# Side-chain substitutions in a minibinder against transcription factor E

The starting design was an 84-residue minibinder that laid two helices against transcription factor E from the Asgard archaea. All structures and outcomes described here were computed from a structural model and, though plausible, have not been verified by experiment.

Target sequence: MYSKMILVDSYTKQPYLYIGGNEFLMSTQDADYNLLESVVREIGGDDAVKVAGLLDPKEETTDEAIAAGAEMKLNAVRKVLYRLYDARLAEFRRIRDKSTGWFIYFWRLKPHRVEELVINRKKTVYVKLKARLDYEQKFHFFKCEQNYCPRYTFDEAMENNFKCPECNGELRAFDNSEIVKKLSKKVKELRKSLEKSGADVDEIDNGIEEETGKIMAPDPATAAADSTGNSTQGSK

Starting design: QEISFLEEEFFDLFLDVLEDFDDDDDFYVGEFAEDFVDIFSDMGNSDDEILELLDILINKEGRSDKQIKILEKIKEYVRRRIRR

On the binder's first helix, Phe5 rested on target Leu35 and Ser38, while Glu9, Phe10 and Leu13 gathered around target Arg121. Further along, Asp16 and Asp20 formed salt bridges with target Lys186. Phe21 in the following loop, and Phe27, Tyr28 and Phe32 on the second helix, covered the nonpolar patch formed by target Phe174, Ile179 and Leu183. The second helix also presented Glu31, Glu34 and Asp35 to a basic region around target Arg132 and Arg151. Each mutant was made from, and compared with, the best design so far, called the template.

1. E9D+E31N+R84Y was predicted to bind more weakly than the starting design. In the template, Glu9 lay against target Arg121, the terminal Arg84 grazed target Pro220, and Glu31 made a salt bridge to target Arg151 and a backbone hydrogen bond to target Arg132. The mutant could not be placed reliably. Losing the charge at position 31 was a plausible cause, but the three substitutions could not be separated.

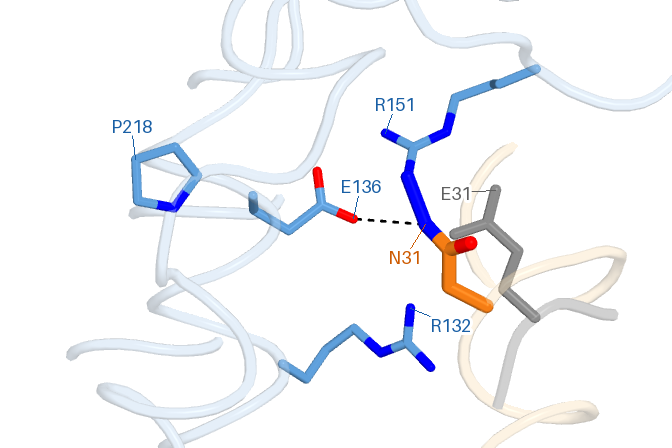
E31N with target Arg132, Glu136, Arg151 and Pro218, showing the old side chain in gray, the new one in orange and target residues in blue. In every panel, a dashed line is a polar contact in that particular model; the text goes by what most predictions agree on, which may be fewer bonds.

2. L6K also weakened predicted binding. Leu6, on the first helix, had only brushed target Arg121, and the mutant's position was uncertain. A lysine there may have been repelled by the arginine's positive charge.

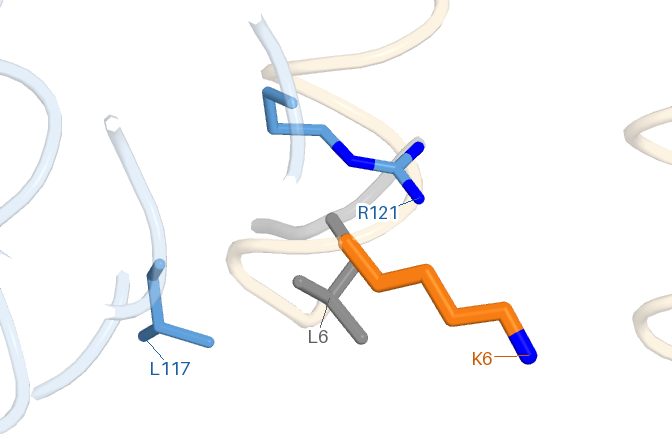
L6K near target Leu117 and Arg121, with the mutant laid onto the template's pose.

3. F10L+Y28N left predicted binding about the same, and the template was kept. In a shifted pose, Leu10 retained the phenylalanine's packing against target Arg121 and Val125 but did not reach Thr124. Asn28 only skimmed target Ile179, on which the tyrosine had rested. Neither ring appeared essential in this setting.

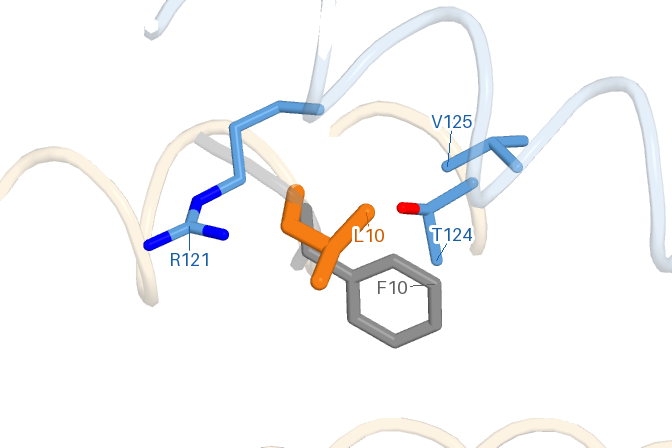
F10L with target Arg121, Thr124 and Val125.

4. With D22E, predicted binding was essentially unchanged, and the substitution was not retained. Asp22, in the binder's loop, had lightly touched target Lys182, whereas the longer glutamate found no lasting partner. As the binder moved, Phe14 gained contact with target Val125 and Phe27 lost target Ile179, changes that may have offset each other.

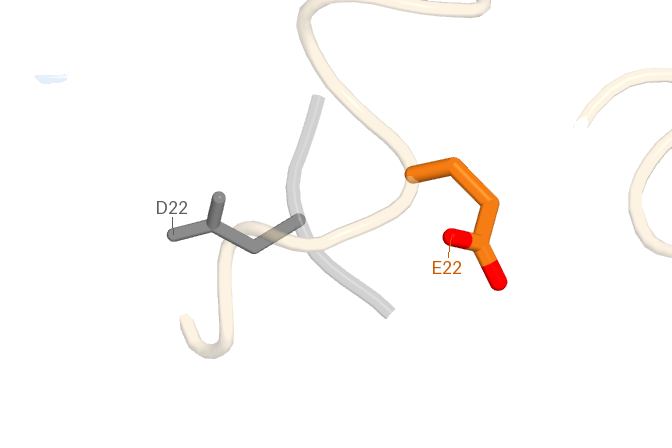
D22E, with the old binder laid onto the new pose and no target residue near enough to draw.

5. E9D+I39E was predicted to bind about as tightly as the template, which stayed in place. It shortened the side chain lying on target Arg121 and put an acid where Ile39 had met target Thr124 and Lys128. No dependable pose emerged, so contacts could not explain why the pair was tolerated.

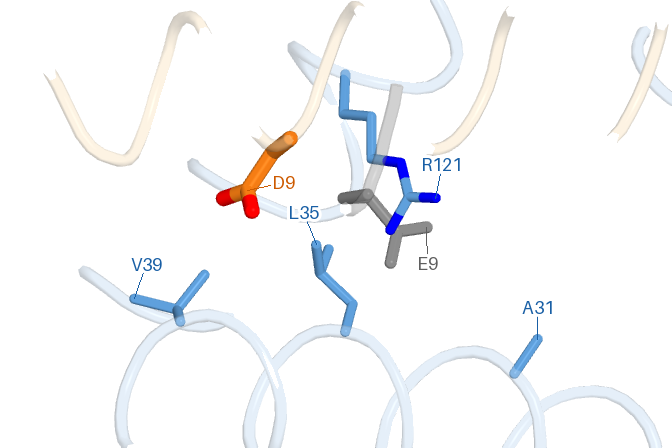
E9D with target Ala31, Leu35, Val39 and Arg121.

6. The E31Q mutant was predicted to bind more weakly. Glutamine has nearly the shape of glutamate but lacks the charge that had paired with target Arg151. Although the mutant's placement was unresolved, the result suggested that this salt bridge outweighed any repulsion from nearby target Glu136.

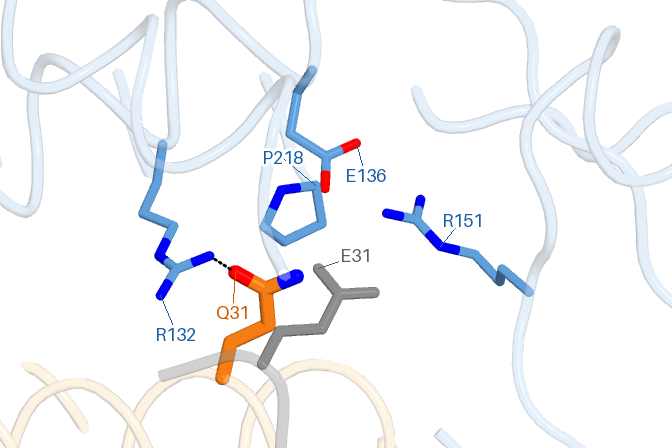
E31Q with target Arg132, Glu136, Arg151 and Pro218.

7. L57A was predicted to bind more tightly and became the template. Position 57 lay on the binder's third helix, where neither leucine nor alanine kept contact with the target. The pose shifted, perhaps because the smaller side chain let the helices settle differently, but no direct contact accounted for the gain.

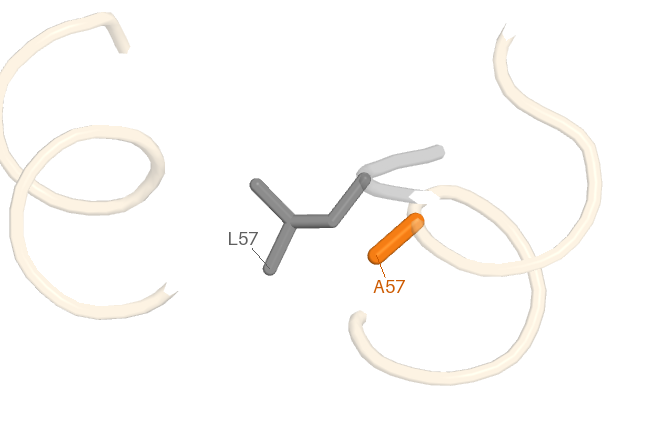
L57A, with no target residue close enough to be drawn.

8. Predicted binding was weaker with D20P. At the end of the first helix, Asp20 had formed a salt bridge with target Lys186 and had both packed against and made a backbone hydrogen bond to target Lys182. Proline, which has no charge and constrains the backbone, kept only a glancing contact with Lys182. The binder also moved: Phe5 left target Leu35 and Ser38 for Ala31, and Phe21 lost target Lys182. New contacts from Glu9 to target Lys186 and from Phe10 to target Leu129 apparently did not compensate.

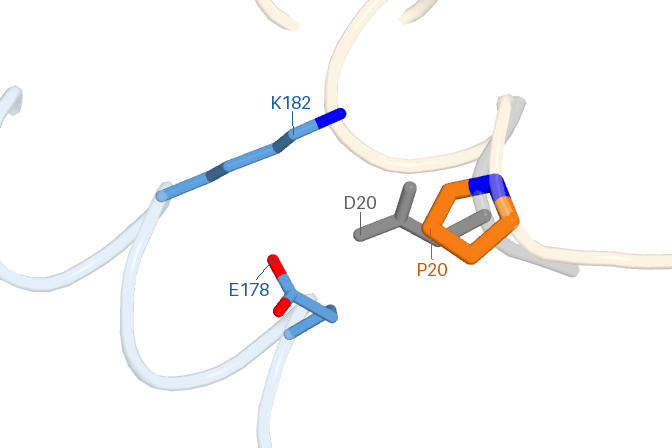
D20P near target Glu178 and Lys182, with the old binder laid onto the new pose.

9. F27H+E31Q+E34D gave weaker predicted binding. In the template, Phe27 sat against target Lys143, Arg151 and Phe174, Glu31 paired with target Arg151, and Glu34 no longer had a steady partner. The mutant's contacts could not be assigned. Because E31Q had been unfavorable alone, the other two substitutions were not necessarily at fault.

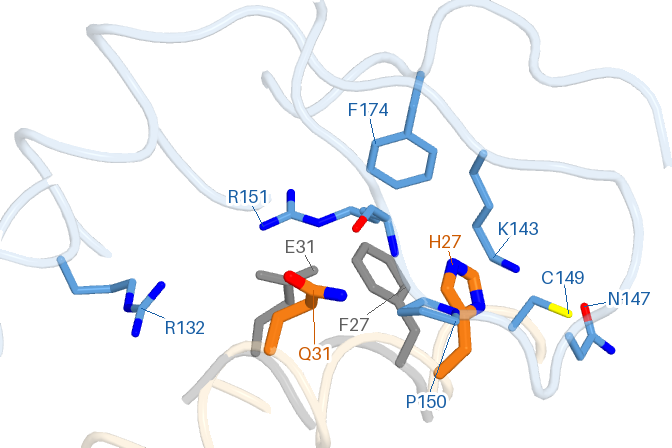
F27H and E31Q with target Arg132, Lys143, Asn147, Cys149, Pro150, Arg151 and Phe174.

10. F32E was predicted to bind far more weakly. Phe32 had reached from the second helix to target Leu129 and Leu183, and the mutant yielded no trustworthy pose. A carboxylate is costly to withdraw from water and gains nothing comparable from leucines, so the substitution probably both removed hydrophobic packing and introduced an unsatisfied charge.

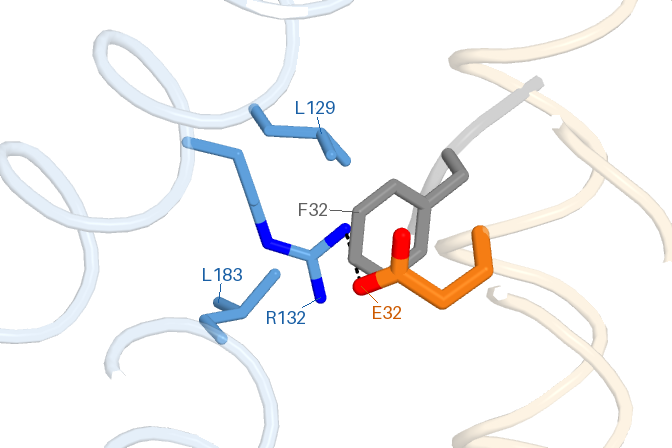
F32E with target Leu129, Arg132 and Leu183.

11. D25L+D26I+E31D made little difference to predicted binding and was not carried forward. Both original aspartates had grazed target Asn147. In the shifted pose, Leu25 lay on target Glu178 and Ile179, Ile26 had no regular contact, and Asp35 gained packing against target Arg132. Asp31 preserved the salt bridge to target Arg151 and made a backbone hydrogen bond to target Arg132, though it sat near target Glu136. This was consistent with charge mattering more than length at position 31.

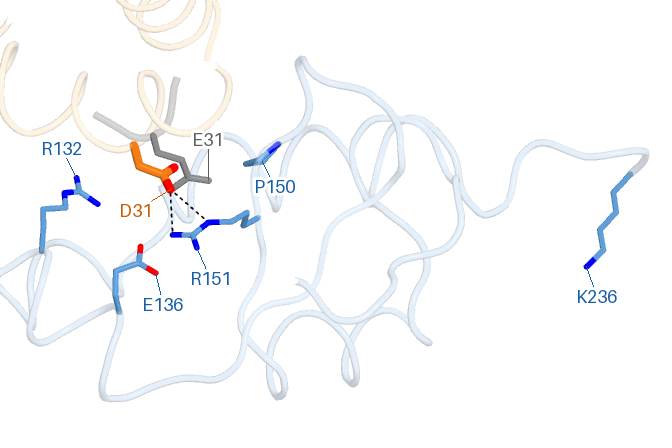
E31D with target Arg132, Glu136, Pro150, Arg151 and Lys236.

12. For D38N, the prediction was weaker binding. Asp38, on the second helix, had just reached target Lys128, and asparagine lost even that touch. The pose shifted and brought Phe14 onto target Val125. Since opposite charges attract without close packing, the aspartate may have contributed more than its slight contact implied.

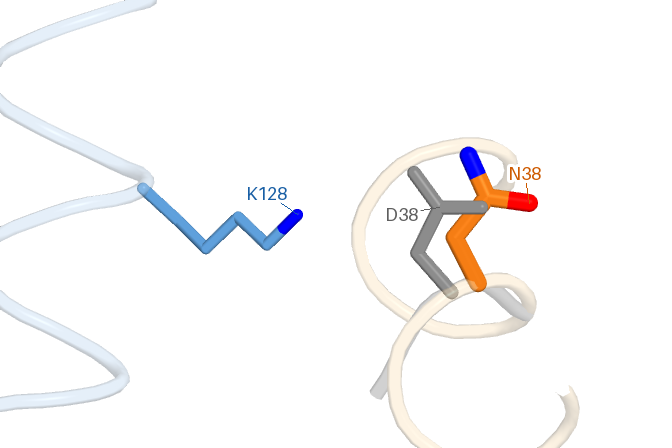
D38N with target Lys128.

13. E2K+F10Y+Y28F tightened predicted binding, and all three substitutions entered the template. Position 2 stayed clear of the target before and after. In a shifted pose, Tyr10 added target Thr124 to the existing contacts with Arg121 and Val125, and Phe14 also met target Val125. Where Tyr28 had rested on target Phe174 and Ile179, Phe28 lay against target Arg132, Ile179 and Leu183. A ring without a hydroxyl may have suited that largely nonpolar patch, but no single substitution could be credited.

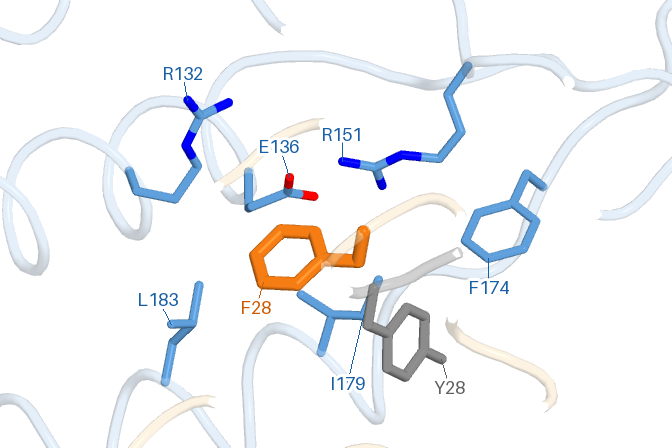
Y28F with target Arg132, Glu136, Arg151, Phe174, Ile179 and Leu183.

14. E34F+R84M was predicted to bind much as the template did and was set aside. Neither side chain at position 34 engaged the target, and Met84 gave up the arginine's packing against target Ala221. Elsewhere, Glu31 gained a salt bridge to target Arg132 while Phe14 lost target Val125. The new nonpolar groups seemed to have nothing on the target to cover.

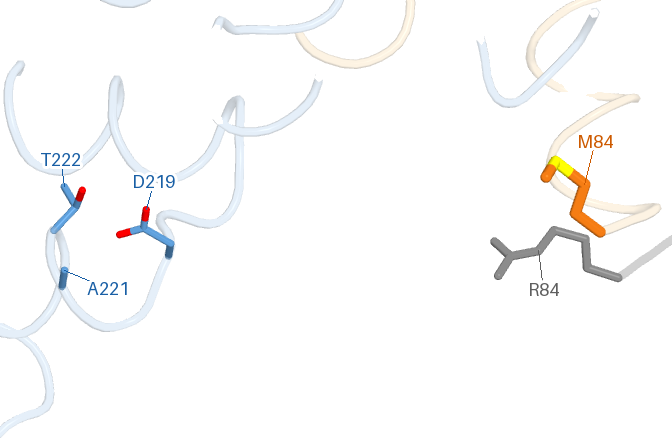
R84M with target Asp219, Ala221 and Thr222.

15. The E9I mutant was predicted to bind more tightly and replaced the template. Isoleucine kept the glutamate's packing against target Arg121 and also reached Val118. Binder Leu13 gained contact with target Lys122, and Asp20 formed a salt bridge with target Lys185. Glu9 had packed against the arginine without forming a salt bridge, so a branched hydrocarbon probably made a better partner for the valine and the arginine's aliphatic stem.

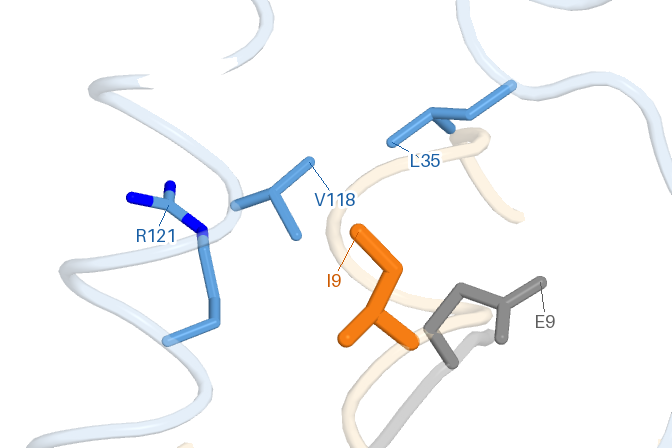
E9I with target Leu35, Val118 and Arg121.

16. E7D+F21Y gave tighter predicted binding and was adopted. Glu7 had lacked a steady partner, whereas the shorter Asp7 formed a salt bridge with target Arg121. Tyr21 kept the phenylalanine's contacts with target Ile179 and Lys182 but lost Leu183, which binder Phe32 picked up as the pose shifted. Leu6 gained target Val39. Meanwhile, Asp16 lost its backbone hydrogen bond to target Lys186, and Asp20 lost its packing on that lysine and its bridge to target Lys185. The new ion pair may have helped, but neither substitution was tested alone.

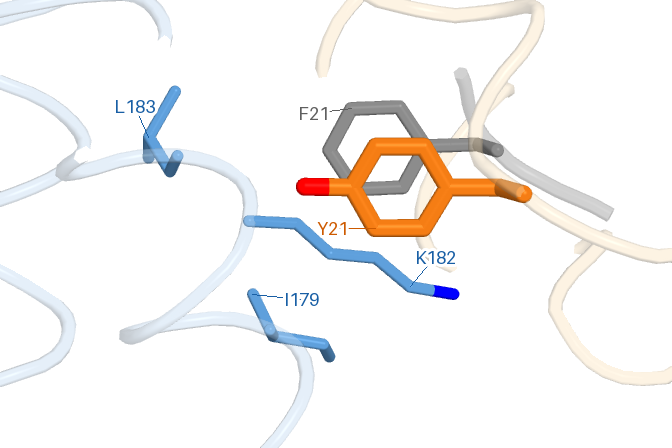
F21Y with target Ile179, Lys182 and Leu183.

The best design was mutant 16, which carried E2K+E7D+E9I+F10Y+F21Y+Y28F+L57A. It was predicted to bind far more tightly than the starting design, and its interface was modelled with confidence.

Final design: QKISFLDEIYFDLFLDVLEDYDDDDDFFVGEFAEDFVDIFSDMGNSDDEILELLDIAINKEGRSDKQIKILEKIKEYVRRRIRR

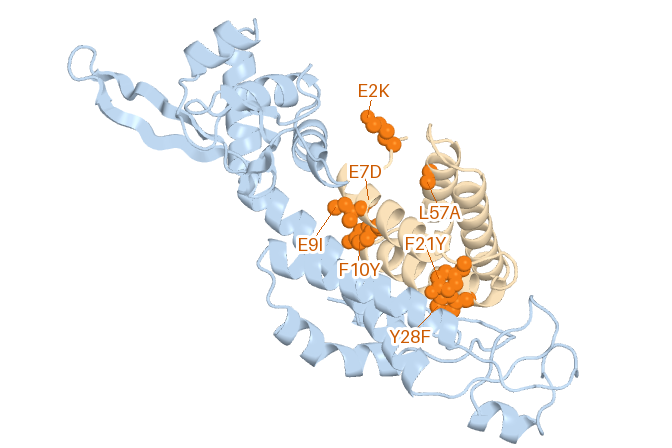
The whole final complex, with the target in pale blue, the binder in pale orange and side chains that differ from the start as orange spheres.

Against this target, the predictions favored a nonpolar face bordered by acids. On the first helix, that meant hydrophobic or aromatic side chains: Phe5 and Leu6 against target Leu35 and Val39, and Ile9, Tyr10, Leu13, Phe14 and Val17 along the target helix from Val118 to Leu129. Rings at binder positions 21, 27, 28 and 32 covered the patch around target Ile179 and Leu183, with the strongest evidence for a nonpolar side chain at 32.

At the borders, the favored design set acids at position 7 against target Arg121, at 16 and 20 against target Lys186, at 31 and 35 against target Arg151 and Arg132, and at 38 against target Lys128. The predictions also preferred alanine to leucine at binder position 57, away from the interface. They disfavored neutral amides at 31 or 38, lysine at 6, proline at 20 and, most of all, an acid in place of Phe32.